# Shaping a minibinder against a DUF3830 protein

The starting design was a 65-residue minibinder that laid its first helix across loops of its target, a DUF3830 domain-containing protein from Actinomycetota.

Target sequence: MKKLKLTVAFEDGDYVVFAKLHYDRAPNLIAAIEKVVPFSNPVRHARICESEWMLSTPYFAVEDENFSYPDPGDISLHRAGPHFCGWYERISPIGTTDIFASVAPEDLEEYRKKMGRTWEHPGAKMTVDIVEVEA

Starting design: GIYEFKNEEDKKEFLEELISVRKEAVKNGKSPSIKLSRFTPKAREAIIEILRENGLLDEFELDYR

Computed backbone of the complex, before any changes:
Amino acid sequence: MKKLKLTVAFEDGDYVVFAKLHYDRAPNLIAAIEKVVPFSNPVRHARICESEWMLSTPYFAVEDENFSYPDPGDISLHRAGPHFCGWYERISPIGTTDIFASVAPEDLEEYRKKMGRTWEHPGAKMTVDIVEVEA
Amino acid sequence: GIYEFKNEEDKKEFLEELISVRKEAVKNGKSPSIKLSRFTPKAREAIIEILRENGLLDEFELDYR
Repeated sequence: MKKLKLTVAFEDGDYVVFAKLHYDRAPNLIAAIEKVVPFSNPVRHARICESEWMLSTPYFAVEDENFSYPDPGDISLHRAGPHFCGWYERISPIGTTDIFASVAPEDLEEYRKKMGRTWEHPGAKMTVDIVEVEA
Repeated sequence: GIYEFKNEEDKKEFLEELISVRKEAVKNGKSPSIKLSRFTPKAREAIIEILRENGLLDEFELDYR
């Protein structure tokens, strides 16, 4: 099955995490992302939301598909950036977002620890890919 | 608070986030706020100036806790 693969090149070593792609809820956005992966940009952190990393993306000419309030592990597109947003811990979200992928619950503890670094130390290179992973 | 803005691009991204958060809060009937405790005193002054310059000073609740 295909999964989203995030690789963050921290100074002390690469961090790799996979996320489930929500083909059932966001098929058109995922198809558009598949056409541009792999790509890389410096990962940064939102300054108003406490648990949200952000990554600049190419523009995606697709309509909103799965607008809902994010939970920890959810990854979404913010079209106005454009950038991906990822939430690694519970927040009180102001609104909904177009969620297309989610990090598995068993990975959330490490994900919180690693992605939380981006608040004080933004700029590590994040590479986004979609890869085949055995079921 | 320990965060300091690194450059003008960092401030520009912060402004874009302010505008986006305000739009979403208004759309959903919520009041936006900024937690200033994680910023340095210099960065807090910069945030207030950004808000003032863009007519947003009364649009956000400033939380110093």

On that helix, Phe14, Glu17, Leu18 and Val21 gathered around target Ile48, while Glu24, Ala25 and Asn28 met target Ile94. From the binder's loops, Tyr3, Arg38 and Phe39 rested against target Trp119.

All structures and outcomes here reflect a model's reading of the interface, and none was measured in a laboratory. Each round mutated the best design so far, called the parent, and was judged against it.

## The loops around target Arg47 and Trp119

Round 1 combined p.Tyr3Phe, p.Val26Lys and p.Ser31Thr. Tyr3 had lain against target Arg47 and Trp119, hydrogen-bonding to the arginine, while the other two had no lasting contact. The variant was a better predicted binder and became the parent. Phe3 kept the packing without the hydrogen bond, binder Gly1 and Arg38 gained backbone hydrogen bonds to Trp119, and binder Ile34 reached target Ile48. The hydroxyl seemed dispensable, although no single mutation could be credited.

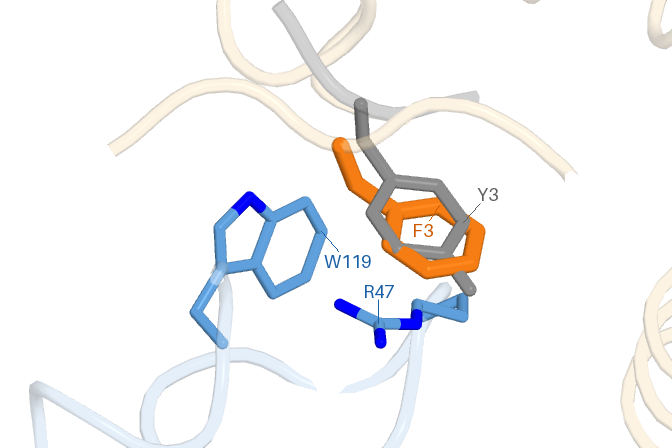
The p.Tyr3Phe site beside target Arg47 and Trp119, with the old side chain gray, the new one orange and target residues blue. Each close-up shows one of several predicted models, with close polar atoms joined by dashes; the text goes by what most predictions agree on, which may be fewer bonds.

Round 2 made p.Phe39Glu, replacing another ring that touched target Arg47 and Trp119. This was predicted to be severely damaging. The model found no reliable placement for the binder, suggesting that a possible charge pair with arginine could not replace aromatic packing.

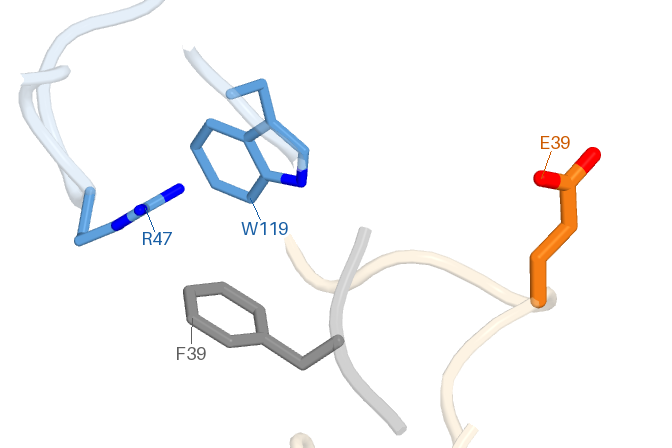
The p.Phe39Glu variant overlaid on the parent's pose, with target Arg47 and Trp119.

In round 3, p.Phe3Tyr restored the hydroxyl beside target Arg47 and Trp119, while p.Ser20Glu and p.Ser33Glu replaced serines that grazed target His78 and Ile48, respectively. The set was predicted to impair binding. Glu20 settled against His78 and Tyr3 regained its hydrogen bond, but Tyr3 and binder Gly1 lost their contacts with Trp119, and packing thinned at target Ile94 and Gly95. Those losses may have outweighed the gains.

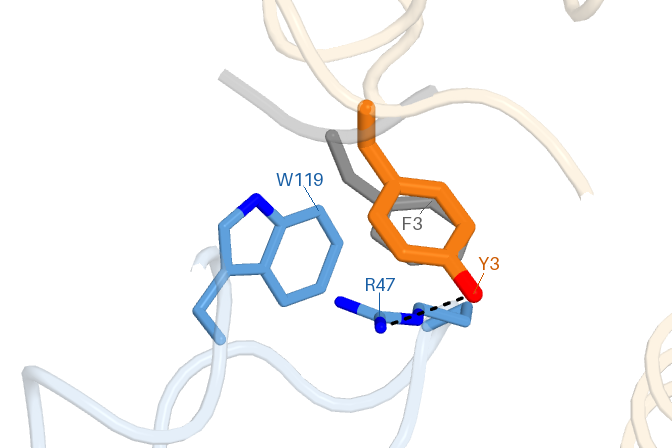
The p.Phe3Tyr site with target Arg47 and Trp119.

Round 4 brought together p.Glu13Asp, p.Phe14Tyr and p.Arg38Tyr. Glu13 had formed a salt bridge with target Arg44, Phe14 had covered target Arg47 and Ile48, and Arg38 had held target Trp119. By the model, the variant was far less likely to bind. With no dependable pose, the effects of a shorter acid, an added hydroxyl and a rigid ring remained unexplained.

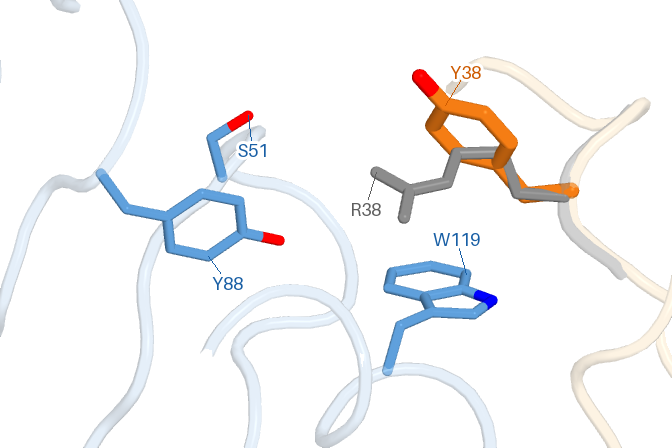
The p.Arg38Tyr mutation superimposed on the parent's pose, near target Ser51, Tyr88 and Trp119.

## The surface around target Ile94

Round 5 tested p.Ala25Asp, where a methyl group had brushed target Ile94. The prediction was strongly deleterious, and no convincing complex emerged. A carboxylate beside isoleucine would probably lose some of its surrounding water without gaining a polar partner.

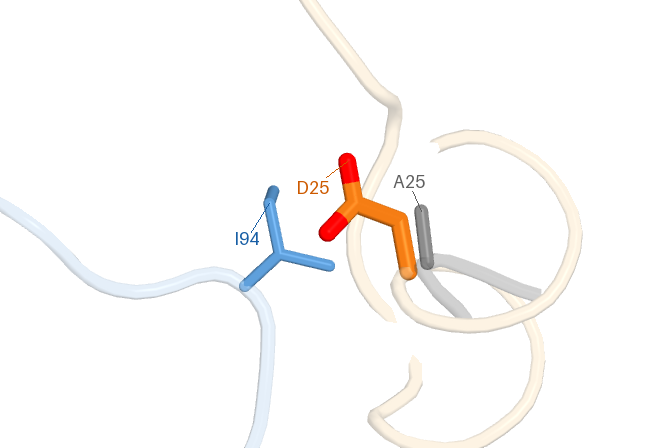
The p.Ala25Asp variant placed on the parent's pose beside target Ile94.

Round 6 paired p.Phe3Asp with p.Glu24Thr. Phe3 had contacted target Arg47 and Trp119, and Glu24 had stretched along target Ile94 and Gly95. The result was a much poorer predicted binder, which the model could not position with confidence. Losing the ring could account for this, as could placing a short, beta-branched threonine in the helix.

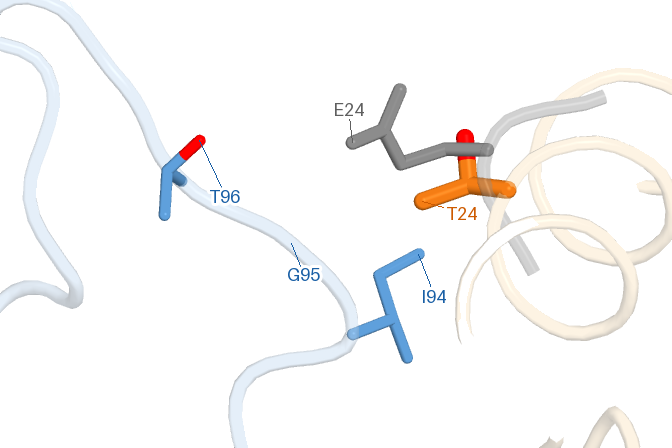
The p.Glu24Thr site with target Ile94, Gly95 and Thr96.

Round 7 introduced p.Ile2Leu and p.Pro32Lys. Ile2 had only skimmed target Trp119 and Glu120, as Pro32 had target Ile94. The pair was predicted to be beneficial and was carried forward. Leu2 stayed peripheral, and binder Ile34 left target Ile48. Lys32, however, lay against target Ile48, Glu50 and Ile94, forming a salt bridge to Glu50 and a hydrogen bond to the backbone of target Ser92. Lysine plausibly suited this mixed surface because its hydrocarbon stem can cover nonpolar groups while its charged tip reaches polar ones, though it was not tested alone.

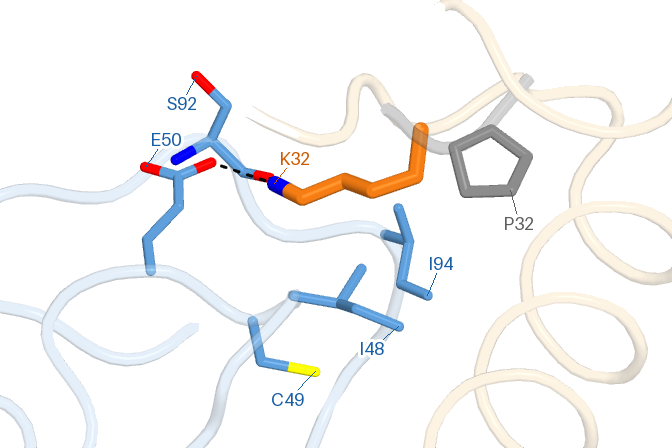
The p.Pro32Lys site among target Ile48, Cys49, Glu50, Ser92 and Ile94.

## The target backbone at Arg47 to Cys49 and its surroundings

Round 8 combined p.Glu17Arg and p.Asn28Leu. Glu17 had nestled against target Ala46, Arg47 and Ile48, hydrogen-bonding to the backbone from Arg47 through Cys49, while Asn28 had bonded to the backbone of target Ile94. Binding was predicted to be greatly impaired. Arg17 touched target Met54 instead, and Leu28 merely leaned on Ile94. A carboxylate can accept hydrogen bonds from a run of backbone NH groups, a role that arginine, a donor, presumably could not fill.

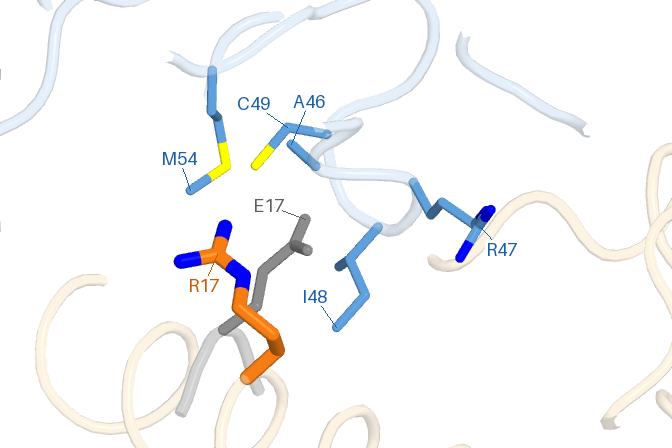
The p.Glu17Arg site with target Ala46 through Cys49 and Met54.

Round 9 made p.Lys6Arg, at the fringe of target Glu120 and Pro122, and p.Phe39Gly, against target Arg47 and Trp119. The model judged this variant far less likely to bind and gave it no trustworthy pose. As in round 2, removal of the ring at binder position 39 was a likely cause.

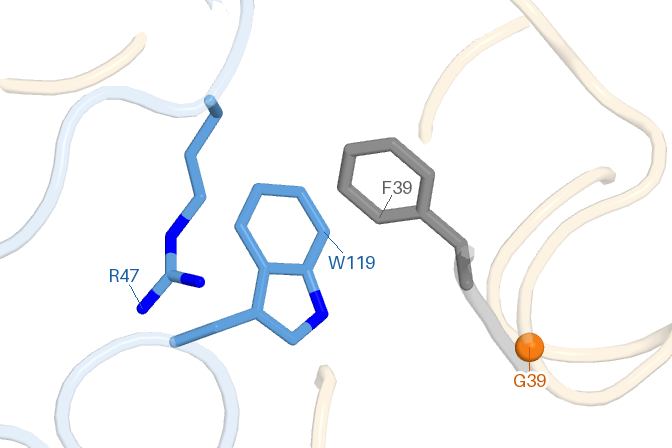
The p.Phe39Gly mutation overlaid on the parent's pose, with target Arg47 and Trp119.

In round 10, p.Glu17Tyr alone replaced the acid bonded to the target's Arg47 to Cys49 backbone. It was predicted to be highly damaging, and the binder's placement became uncertain. This isolated the importance of Glu17, whose hydrogen bonds a bulky, neutral phenol probably could not reproduce.

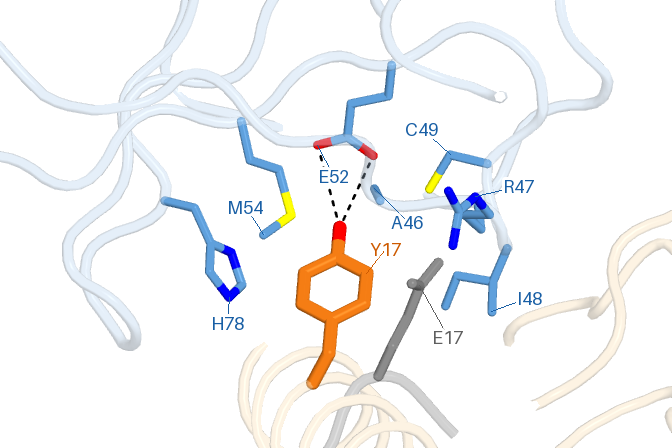
The p.Glu17Tyr site with target Ala46 through Cys49, Glu52, Met54 and His78.

Round 11 joined p.Gly1His, p.Glu17Val and p.Ala25Trp. Gly1 had bonded through its backbone to target Trp119, Glu17 had gripped the target's Ile48 loop, and Ala25 had grazed target Ile94. A far poorer predicted binder resulted, with no credible docking arrangement. Valine's side chain cannot form hydrogen bonds and tryptophan may have crowded Ile94, but the contributions could not be separated.

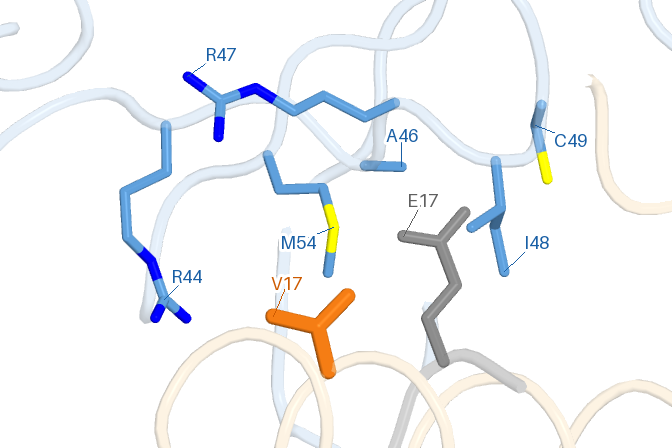
The p.Glu17Val site with target Arg44, Ala46 through Cys49 and Met54.

Round 12 applied p.Leu2Phe at the edge of target Trp119 and Glu120, p.Glu17Leu at the target's Ile48 loop, and p.Glu24Met against target Ile94 and Gly95. Together they were predicted to be strongly deleterious. Met24 preserved the old packing, and Leu17 touched target Ala46 and Ile48 but made no hydrogen bonds. Binder Lys32 also lost target Ile48 and Ser92. Nonpolar contact at position 17 apparently did not suffice.

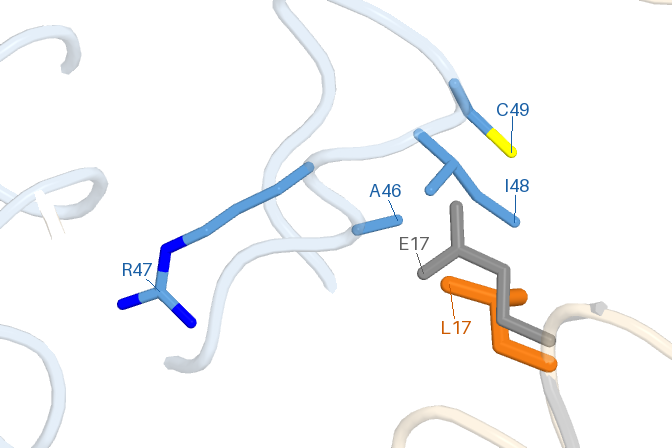
The p.Glu17Leu site with target Ala46 through Cys49.

## The binder's N terminus and target Trp119

Round 13 comprised p.Leu2Tyr, p.Lys12Glu and p.Lys26Val. Leu2 had lightly touched target Trp119 and Glu120, and neither lysine had a persistent target partner. By the model, the variant was less likely to bind. Tyr2 brushed only Glu120, and binder Phe14 lost target Arg47. These small shifts did not clearly explain the result.

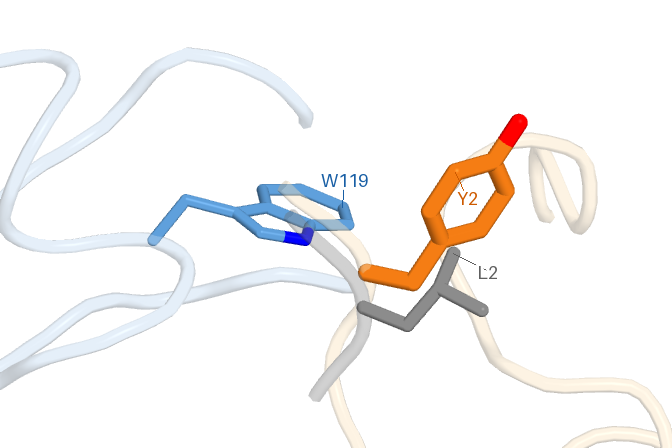
The p.Leu2Tyr site near target Trp119.

Round 14 made p.Gly1Asn and p.Arg38Tyr. Both original residues had hydrogen-bonded to target Trp119 through their backbones, and Arg38 had also lain against it. The pair was predicted to impair binding severely, leaving no well-defined complex. Side chains can alter backbone positioning, so either mutation might have disturbed those bonds, although Tyr38 had also featured in round 4.

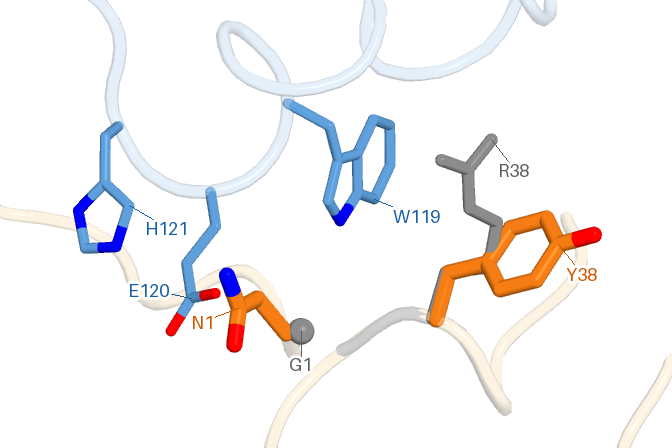
The p.Arg38Tyr and p.Gly1Asn mutations on the parent's pose, with target Trp119, Glu120 and His121.

## The packing around target Ile48

Round 15 tested p.Val21Tyr, where valine had touched both target Ile48 and Ile94. The mutation was predicted to be deleterious. Tyr21 kept that packing and added a hydrogen bond to target Glu52, and binder Ile34 returned to Ile48, but binder Glu17 lost its bond to the backbone of target Cys49. The larger ring may have gained one interaction at the expense of a more valuable one.

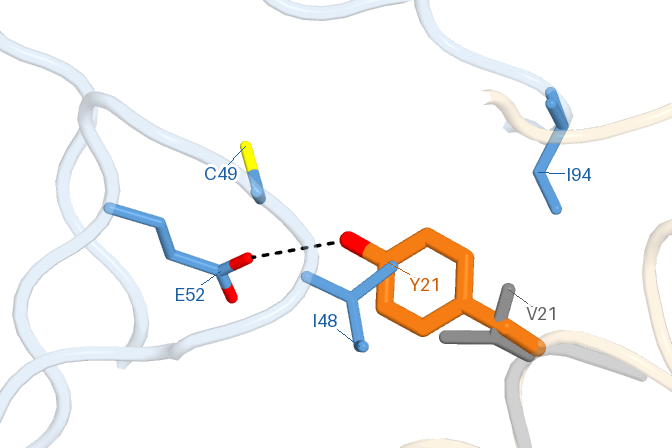
The p.Val21Tyr site with target Ile48, Cys49, Glu52 and Ile94.

In round 16, p.Leu18Ala shortened a side chain that had pressed against target Ile48. This was predicted to be advantageous, and the variant became the parent. Ala18 scarcely reached Ile48, while binder Ile34 again made contact with it. Removing bulk plausibly let the binder's helix and strand fit more comfortably around the isoleucine.

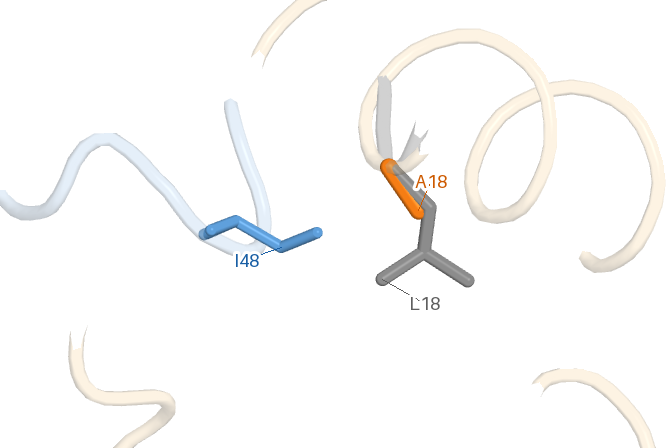
The p.Leu18Ala site beside target Ile48.

Round 17 paired p.Leu2Glu with p.Lys32Pro. Leu2 had skirted target Trp119 and Glu120, whereas Lys32 had engaged target Ile48, Glu50, Ser92 and Ile94. The variant was a poorer predicted binder. Neither new residue kept a consistent contact, which supported the proposed role of Lys32, although position 2 had again changed alongside it.

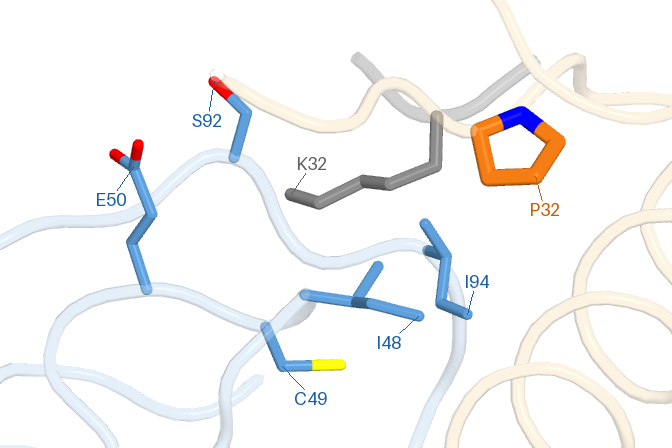
The p.Lys32Pro site with target Ile48, Cys49, Glu50, Ser92 and Ile94.

## The interface as a whole

The best design came from round 16 and carried p.Ile2Leu, p.Tyr3Phe, p.Leu18Ala, p.Val26Lys, p.Ser31Thr and p.Pro32Lys. It was a far better predicted binder than the starting design, with a confidently modelled interface.

Final design: GLFEFKNEEDKKEFLEEAISVRKEAKKNGKTKSIKLSRFTPKAREAIIEILRENGLLDEFELDYR

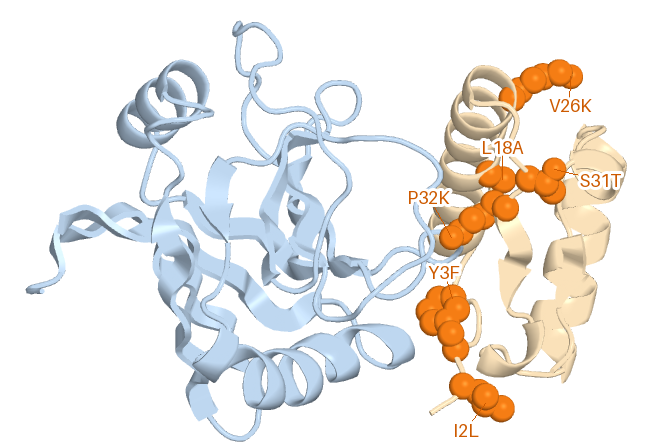
The final complex, with the target pale blue, the binder pale orange and side chains that differ from the start as orange spheres.

The predictions favored a binder with glutamate at position 17, hydrogen-bonded to the target backbone from Arg47 to Cys49. Every variant with a basic, aromatic or aliphatic replacement fared much worse. Against target Arg47 and Trp119, they favored phenylalanines at binder positions 3 and 39, with Gly1 and Arg38 retained nearby. Around target Ile48, the preferred binder surface was nonpolar and uncrowded, formed by Phe14, Val21, Ile34 and a small Ala18. Binder Lys32 linked that patch to target Glu50 and Ser92, while Glu24, Ala25, Asn28 and Lys30 lined the target's Ile94 loop.

Several of these preferences rested on combined mutations or on contacts alone. The clearest predicted warnings came from single changes to the binder, which argued against replacing Glu17, putting an acid at position 25 or 39, and enlarging Val21 to tyrosine.